# Mutational analysis of a minibinder for a putative pterin-4-alpha-carbinolamine dehydratase

The target is a putative pterin-4-alpha-carbinolamine dehydratase.

Target sequence: MTEKLTDPAQNADLAPLLKNGWELSDGQDAITKSFKFDDFVGAFGWMAKAAIHAEKMDHHPEWSNVYNTVTVTLTTHDVDGLSPLDVQLAGKMDAL

Starting binder sequence: DELEELLIRYFRILVEVQARARESTRLVISFPGGPFKFSREFLEELRRILEEAKARYPGELEAELEYDEESGYWRVEIIKHRRR

Backbone model:
Amino acid sequence: MTEKLTDPAQNADLAPLLKNGWELSDGQDAITKSFKFDDFVGAFGWMAKAAIHAEKMDHHPEWSNVYNTVTVTLTTHDVDGLSPLDVQLAGKMDAL
Amino acid sequence: DELEELLIRYFRILVEVQARARESTRLVISFPGGPFKFSREFLEELRRILEEAKARYPGELEAELEYDEESGYWRVEIIKHRRR
Repeated sequence: MTEKLTDPAQNADLAPLLKNGWELSDGQDAITKSFKFDDFVGAFGWMAKAAIHAEKMDHHPEWSNVYNTVTVTLTTHDVDGLSPLDVQLAGKMDAL
Repeated sequence: DELEELLIRYFRILVEVQARARESTRLVISFPGGPFKFSREFLEELRRILEEAKARYPGELEAELEYDEESGYWRVEIIKHRRR
């Protein structure tokens, strides 16, 4: 059970992610970041590693890959917005 | 070849994780389809993995591998549907 982040634009836990390339959506209900790699193999391998973290957290991204670029959007449908799970998964993805 | 085998292992992980998701979620993977990119056997194995996953999660998983003739890219789209 997770709780919706109030006022995401001012949230202290989200602030480091926003400084590290994550962008808050207009409705403040999602964060998005694009990750770029040298080639498809690098992007695909990264996605496999990220998927393992998502599985362990039981929290999954909305994401797409085009060749060497992976675009990730994180949101928590259960709360119609952002939750600590989005913050945690974004942090794992940044650290990969 | 060794590269295709590695990519197939990664693909199996991605498909299984997506299929086990308990929330609605969407994964798209696009890669070029030129004559020196990937073998027919590779593409057939990707398709087989998707069909096996759909059979294991009936009614919960939409998964397709399609070639976009306009872009020249293969596209995989996997959608897991949240119950209710």

All structures are computed, and the effect of each mutation is inferred from how the predicted interface is rated, not from measurement.

## The binder's first strand and its surroundings

The mutant L27I/V28D ranks lower than the starting sequence, which remains the working design. On the binder's first strand, Ile27 keeps leucine's contact with target Trp63 and adds Met47. Asp28, like valine, lies against target Ser64 and forms backbone hydrogen bonds with Trp63 and Asn65. Binder Leu7, however, loses target Phe44. Aspartate's poor fit to strand geometry may contribute, but the two mutations cannot be separated.

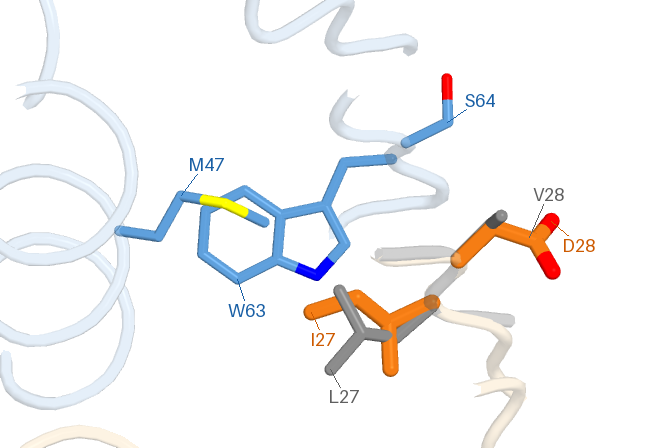
V28D and L27I near target Met47, Trp63 and Ser64, with old side chains gray, new ones orange and target residues blue. Only one of the repeated predictions is pictured each time, with dashes for its possible hydrogen bonds; the text counts only contacts that most of the models share.

F11V/I29V is predicted to destabilize the complex greatly and is discarded. Binder positions 11, in the first helix, and 29, in the strand, both touch target Phe44 before and after mutation, but Val29 no longer reaches Phe40. Binder Leu3 and Leu7 also lose target Val41. Shrinking both side chains probably leaves this hydrophobic patch underfilled.

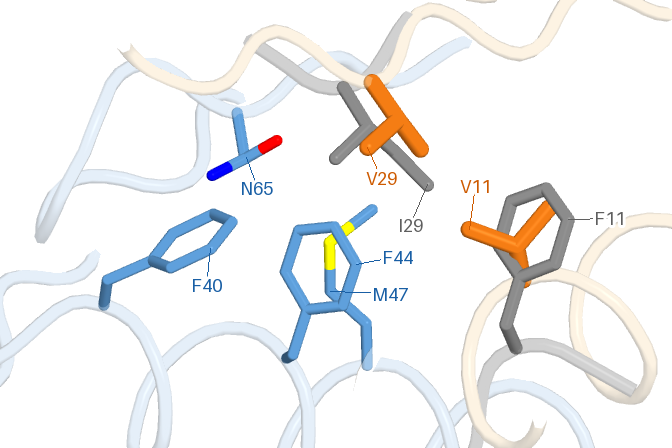
I29V and F11V with target Phe40, Phe44, Met47 and Asn65.

E23D/T25W ranks far lower and is also dropped. In the working design, binder Glu23 only grazes the target near His60, while Thr25 rests against that histidine and hydrogen-bonds to the backbone of target Pro61. The mutant cannot be placed on the target with confidence. Tryptophan may be too large for the threonine's site, though there are no reliable contacts to test this.

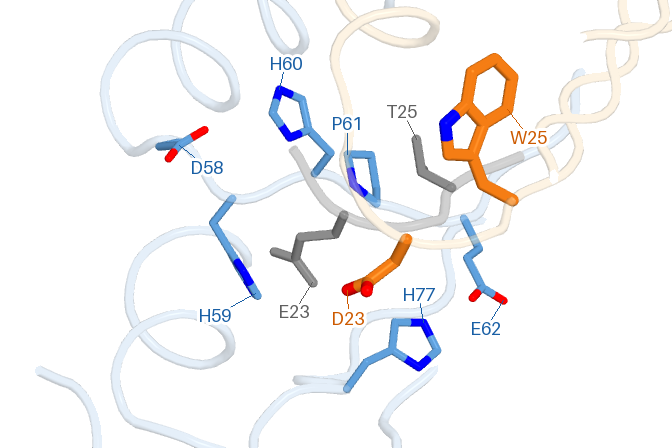
E23D and T25W with target Asp58, His60, Pro61 and His77.

With L27F/F31P, the binder is predicted to bind more weakly, so neither mutation is kept. Phe27 adds target Met47 to leucine's contact with Trp63, and Pro31 still touches target Phe40. Further back along the strand, binder Thr25 and Arg26 lose their hydrogen bonds to target Pro61 and Glu62. Either the bulkier ring or the rigid proline could be shifting the strand.

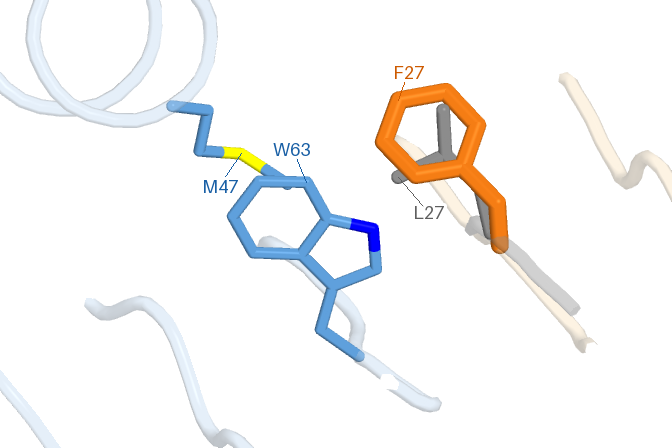
L27F beside target Met47 and Trp63.

The single mutation S30E is predicted to destabilize the complex and is set aside. Like serine, binder Glu30 pairs through its backbone with target Asn65 and Tyr67 and touches Val66. Binder Glu23 now lies near the like charge of target Asp78, but the contacts at the mutated site offer no explanation.

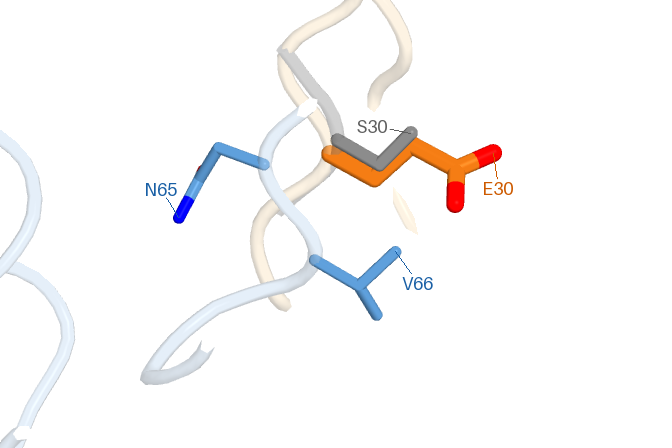
S30E beside target Asn65 and Val66.

## The first helix and the loop that follows it

L6T/S24F ranks higher and becomes the working design. Binder position 6, in the helix, has no persistent contact with the target as either leucine or threonine. In the loop, Ser24 only brushes target Glu62 and His77, whereas Phe24 lies against Glu62, while binder Arg26 gives up its backbone hydrogen bond to that residue. The added surface of the ring is a plausible source of the gain, although Thr6 could act indirectly.

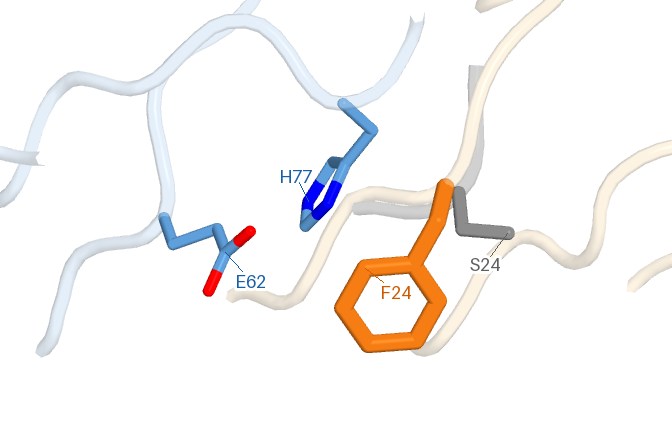
S24F with target Glu62 and His77.

L14I is predicted to stabilize the complex further and is carried forward. In the binder's helix, Leu14 touches target Phe44, Met47, Ala48 and Trp63, and isoleucine keeps all but Trp63. Meanwhile, binder Tyr10 gains target Val41 and binder Ile29 gains target Asn65. Since the two side chains are isomers, the benefit presumably comes from shape, with branching nearer the backbone letting the neighbours settle against the target.

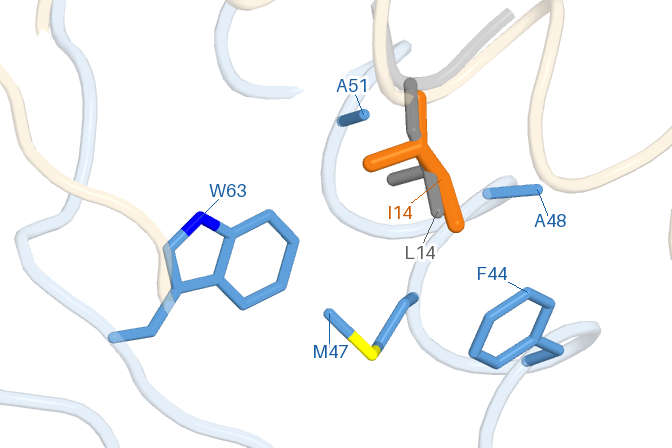
L14I among target Phe44, Met47, Ala48, Ala51 and Trp63.

Q18W/V28L is predicted to bind much more weakly and is not retained. Binder Gln18 hydrogen-bonds to target Trp63 in the working design, and tryptophan replaces that bond with nonpolar contact against Pro61 and Trp63. Leu28 preserves the strand pairing and touches target Ser64. However, binder Phe24 loses target Glu62 and binder Leu27 loses target Met47, suggesting that the added bulk displaces nearby residues.

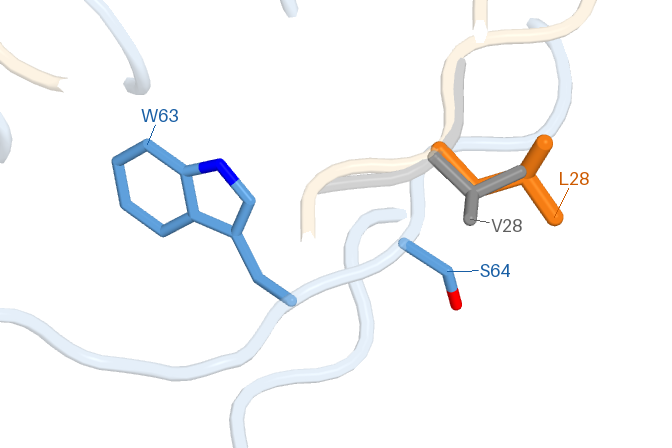
V28L beside target Trp63 and Ser64.

## The strand pairing and its flanking contacts

L27K/P32F ranks far lower, leaving the working design unchanged. Binder Leu27 sits against target Met47 and Trp63, but lysine leaves them and only skims Pro61 and Glu62. Position 32, formerly against target Tyr67, now makes the backbone bonds to Asn65 and Tyr67 that belonged to binder Ser30. The strand thus appears to slip out of register, perhaps because a charge suits the hydrophobic site poorly, or because replacing proline frees a backbone NH to pair.

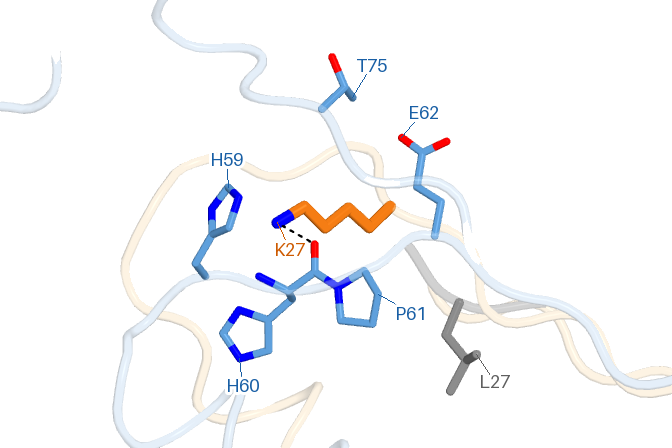
L27K near target His60, Pro61 and Glu62, with the old binder laid onto the new pose.

R26E/F38Y is predicted to destabilize the complex and is dropped. Binder Glu26 keeps arginine's backbone bond to target Trp63, but Tyr38, in a loop, loses the contact that phenylalanine makes with target Phe40. Binder Glu23 also loses its hydrogen bonds to target His60. The added hydroxyl may suit the aromatic patch poorly, or the charge reversal may be unfavorable near the target's acidic residues.

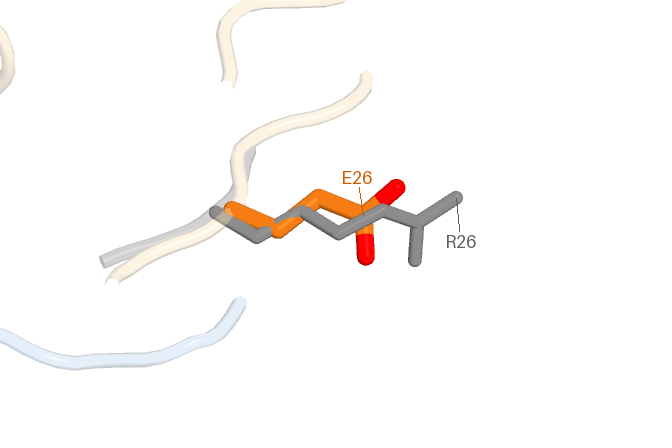
R26E, with no target residue close enough to be drawn.

I14L/F24S/S30F is predicted to bind far more weakly and is discarded. Binder Leu14 regains target Trp63, and Ser24 trades the ring's contacts with target Glu62 and His77 for a backbone hydrogen bond to His77. Phe30 still touches target Val66 but loses the pairing with Tyr67, and binder Leu7 and Tyr10 both lose target Val41. Reversing two retained mutations while loosening the strand could account for the large drop.

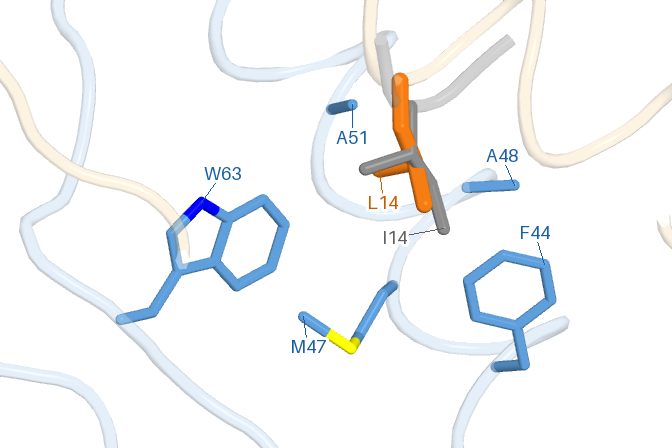
I14L among target Phe44, Met47, Ala48, Ala51 and Trp63.

L3V/V28P/F36G is predicted to stabilize the complex, and all three mutations enter the working design. Binder Val3 nearly loses leucine's contact with target Val41, and loop position 36 stays clear of the target. Pro28, lacking a backbone NH, gives up the bond to target Trp63 but keeps that to Asn65. Both Pro28 and binder Leu27 now touch target Ser64. Proline may hold the strand in a suitable shape, but the contacts do not clearly explain the gain or assign it to one mutation.

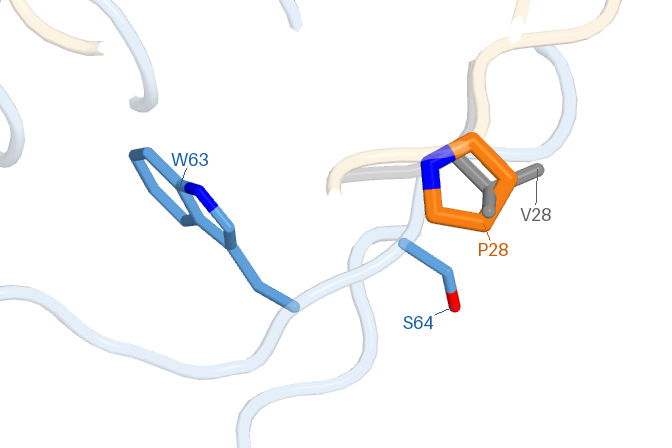
V28P beside target Trp63 and Ser64.

## The edges of the interface

F31S/F38L/R82A ranks far lower and is not kept. Binder Phe31 and Phe38 both lie against target Phe40, whereas Ser31 only brushes Tyr67 and Leu38 makes no lasting contact. Position 82 is already disengaged before the mutation to alanine. Binder Trp74 now meets target Phe40, but apparently cannot make up for the lost aromatic rings, the likeliest cause of the drop.

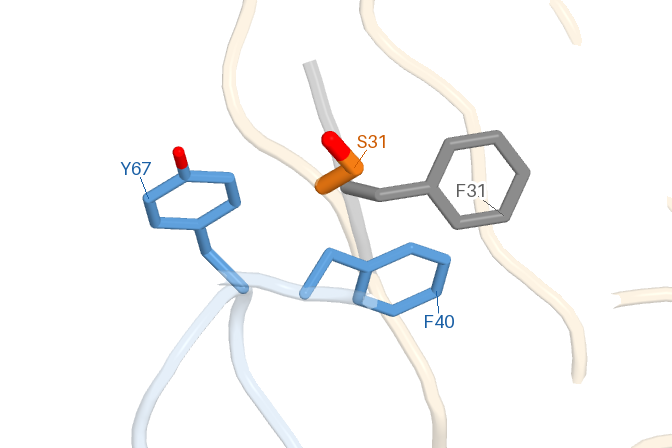
F31S with target Phe40 and Tyr67.

L7M/E23R/S30D ranks about level with the working design, which stays as it is. Binder Met7 covers target Phe40, Val41 and Phe44 just as leucine does. Arg23 turns a like-charge approach to target Asp78 into a salt bridge, and Asp30 keeps the strand pairing while touching target Val66. The salt bridge may be worth little, or it may be offset by an acid at position 30, where glutamate alone ranks lower.

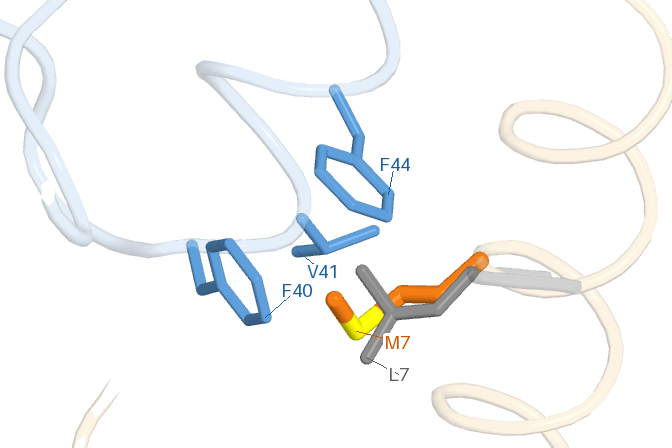
L7M against target Phe40, Val41 and Phe44.

R82K leaves predicted binding essentially unchanged and is not adopted. Binder Arg82 forms a salt bridge with target Asp78 in the starting complex, but not in the working design. Lysine makes no consistent contact either, so this conservative exchange has little to alter.

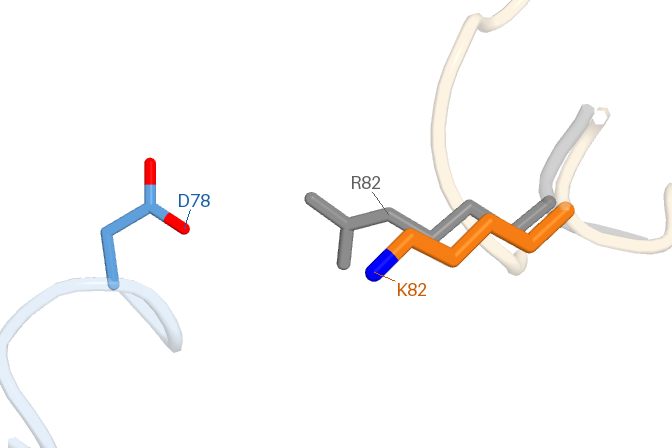
R82K with target Asp78.

V3E/V17I/Q18F is predicted neither to stabilize nor to destabilize the complex appreciably, and is set aside. Along the binder's helix, Glu3 makes fuller contact with target Val41 than valine does, and Ile17 adds target Ile52 to valine's contacts with Ala51 and Glu55. Phe18 loses the hydrogen bond to target Trp63 and hardly reaches that residue. Small gains and losses may cancel.

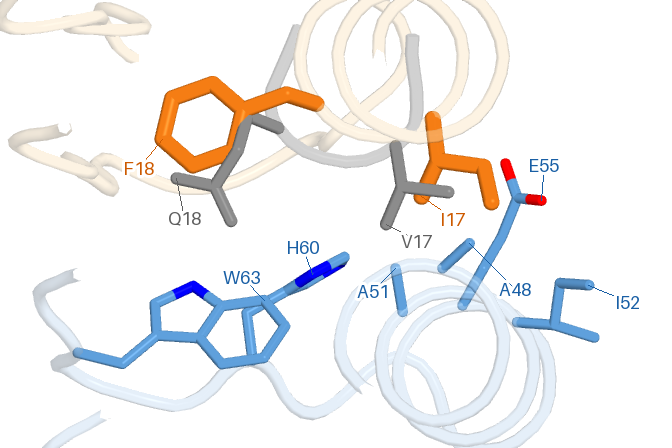
V17I and Q18F with target Ala51, Ile52, Glu55 and Trp63.

A21S/P28H ranks much the same as the working design and is not carried forward. Binder Ser21 adds a hydrogen bond to alanine's contact with target His60. His28 restores the backbone bond to target Trp63 and still touches Ser64, while binder Leu27 loses Ser64. The extra hydrogen bonds bring no net gain, perhaps because such groups bond about as well to water.

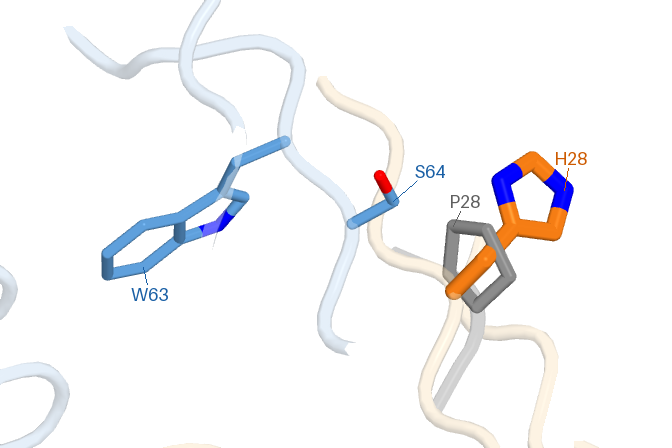
P28H beside target Trp63 and Ser64.

## The resulting design and what the target wants

The best design carries L3V, L6T, L14I, S24F, V28P and F36G. It ranks far higher than the start, and its interface is predicted with confidence.

Final binder sequence: DEVEETLIRYFRIIVEVQARAREFTRLPISFPGGPGKFSREFLEELRRILEEAKARYPGELEAELEYDEESGYWRVEIIKHRRR

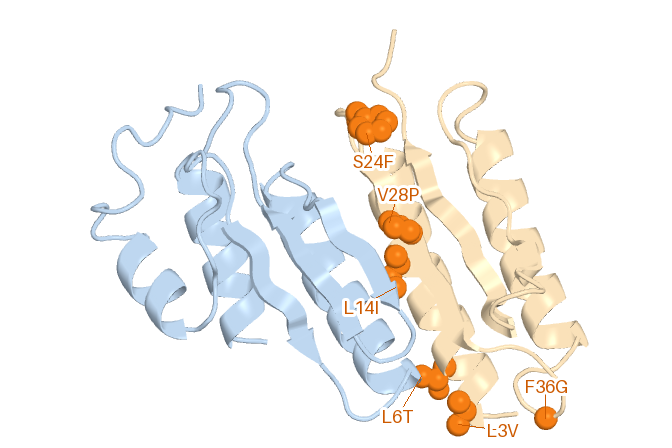
The whole final complex, with the target pale blue, the binder pale orange and side chains that differ from the start as orange spheres.

The predictions favor a binder that covers the target's hydrophobic face from Phe40 to Ala51. Binder Leu7, Tyr10, Phe11, Ile14 and Ile29 surround target Phe44, and the preference for isoleucine over leucine at position 14 is the only gain traced to a single mutation. Binder Leu27 fits against target Met47 and Trp63, and Phe31 and Phe38 supply aromatic rings for target Phe40.

They also favor backbone pairing of binder positions 28 and 30 with target Asn65 and Tyr67, with proline or histidine at 28 and serine at 30. At the rim, the best design places Phe24 in the loop, hydrogen-bonds Gln18 to target Trp63, and forms salt bridges from Arg20 and Arg22 to target Glu55 and Asp58. Further polar contacts bring no evident benefit.

The predictions disfavor glutamate at binder position 30. Judging from combined mutations only, they also argue against smaller side chains at 11, 29, 31 and 38, a charge at 27, tryptophan at 18 or 25, and changes that disturb the register of the strand.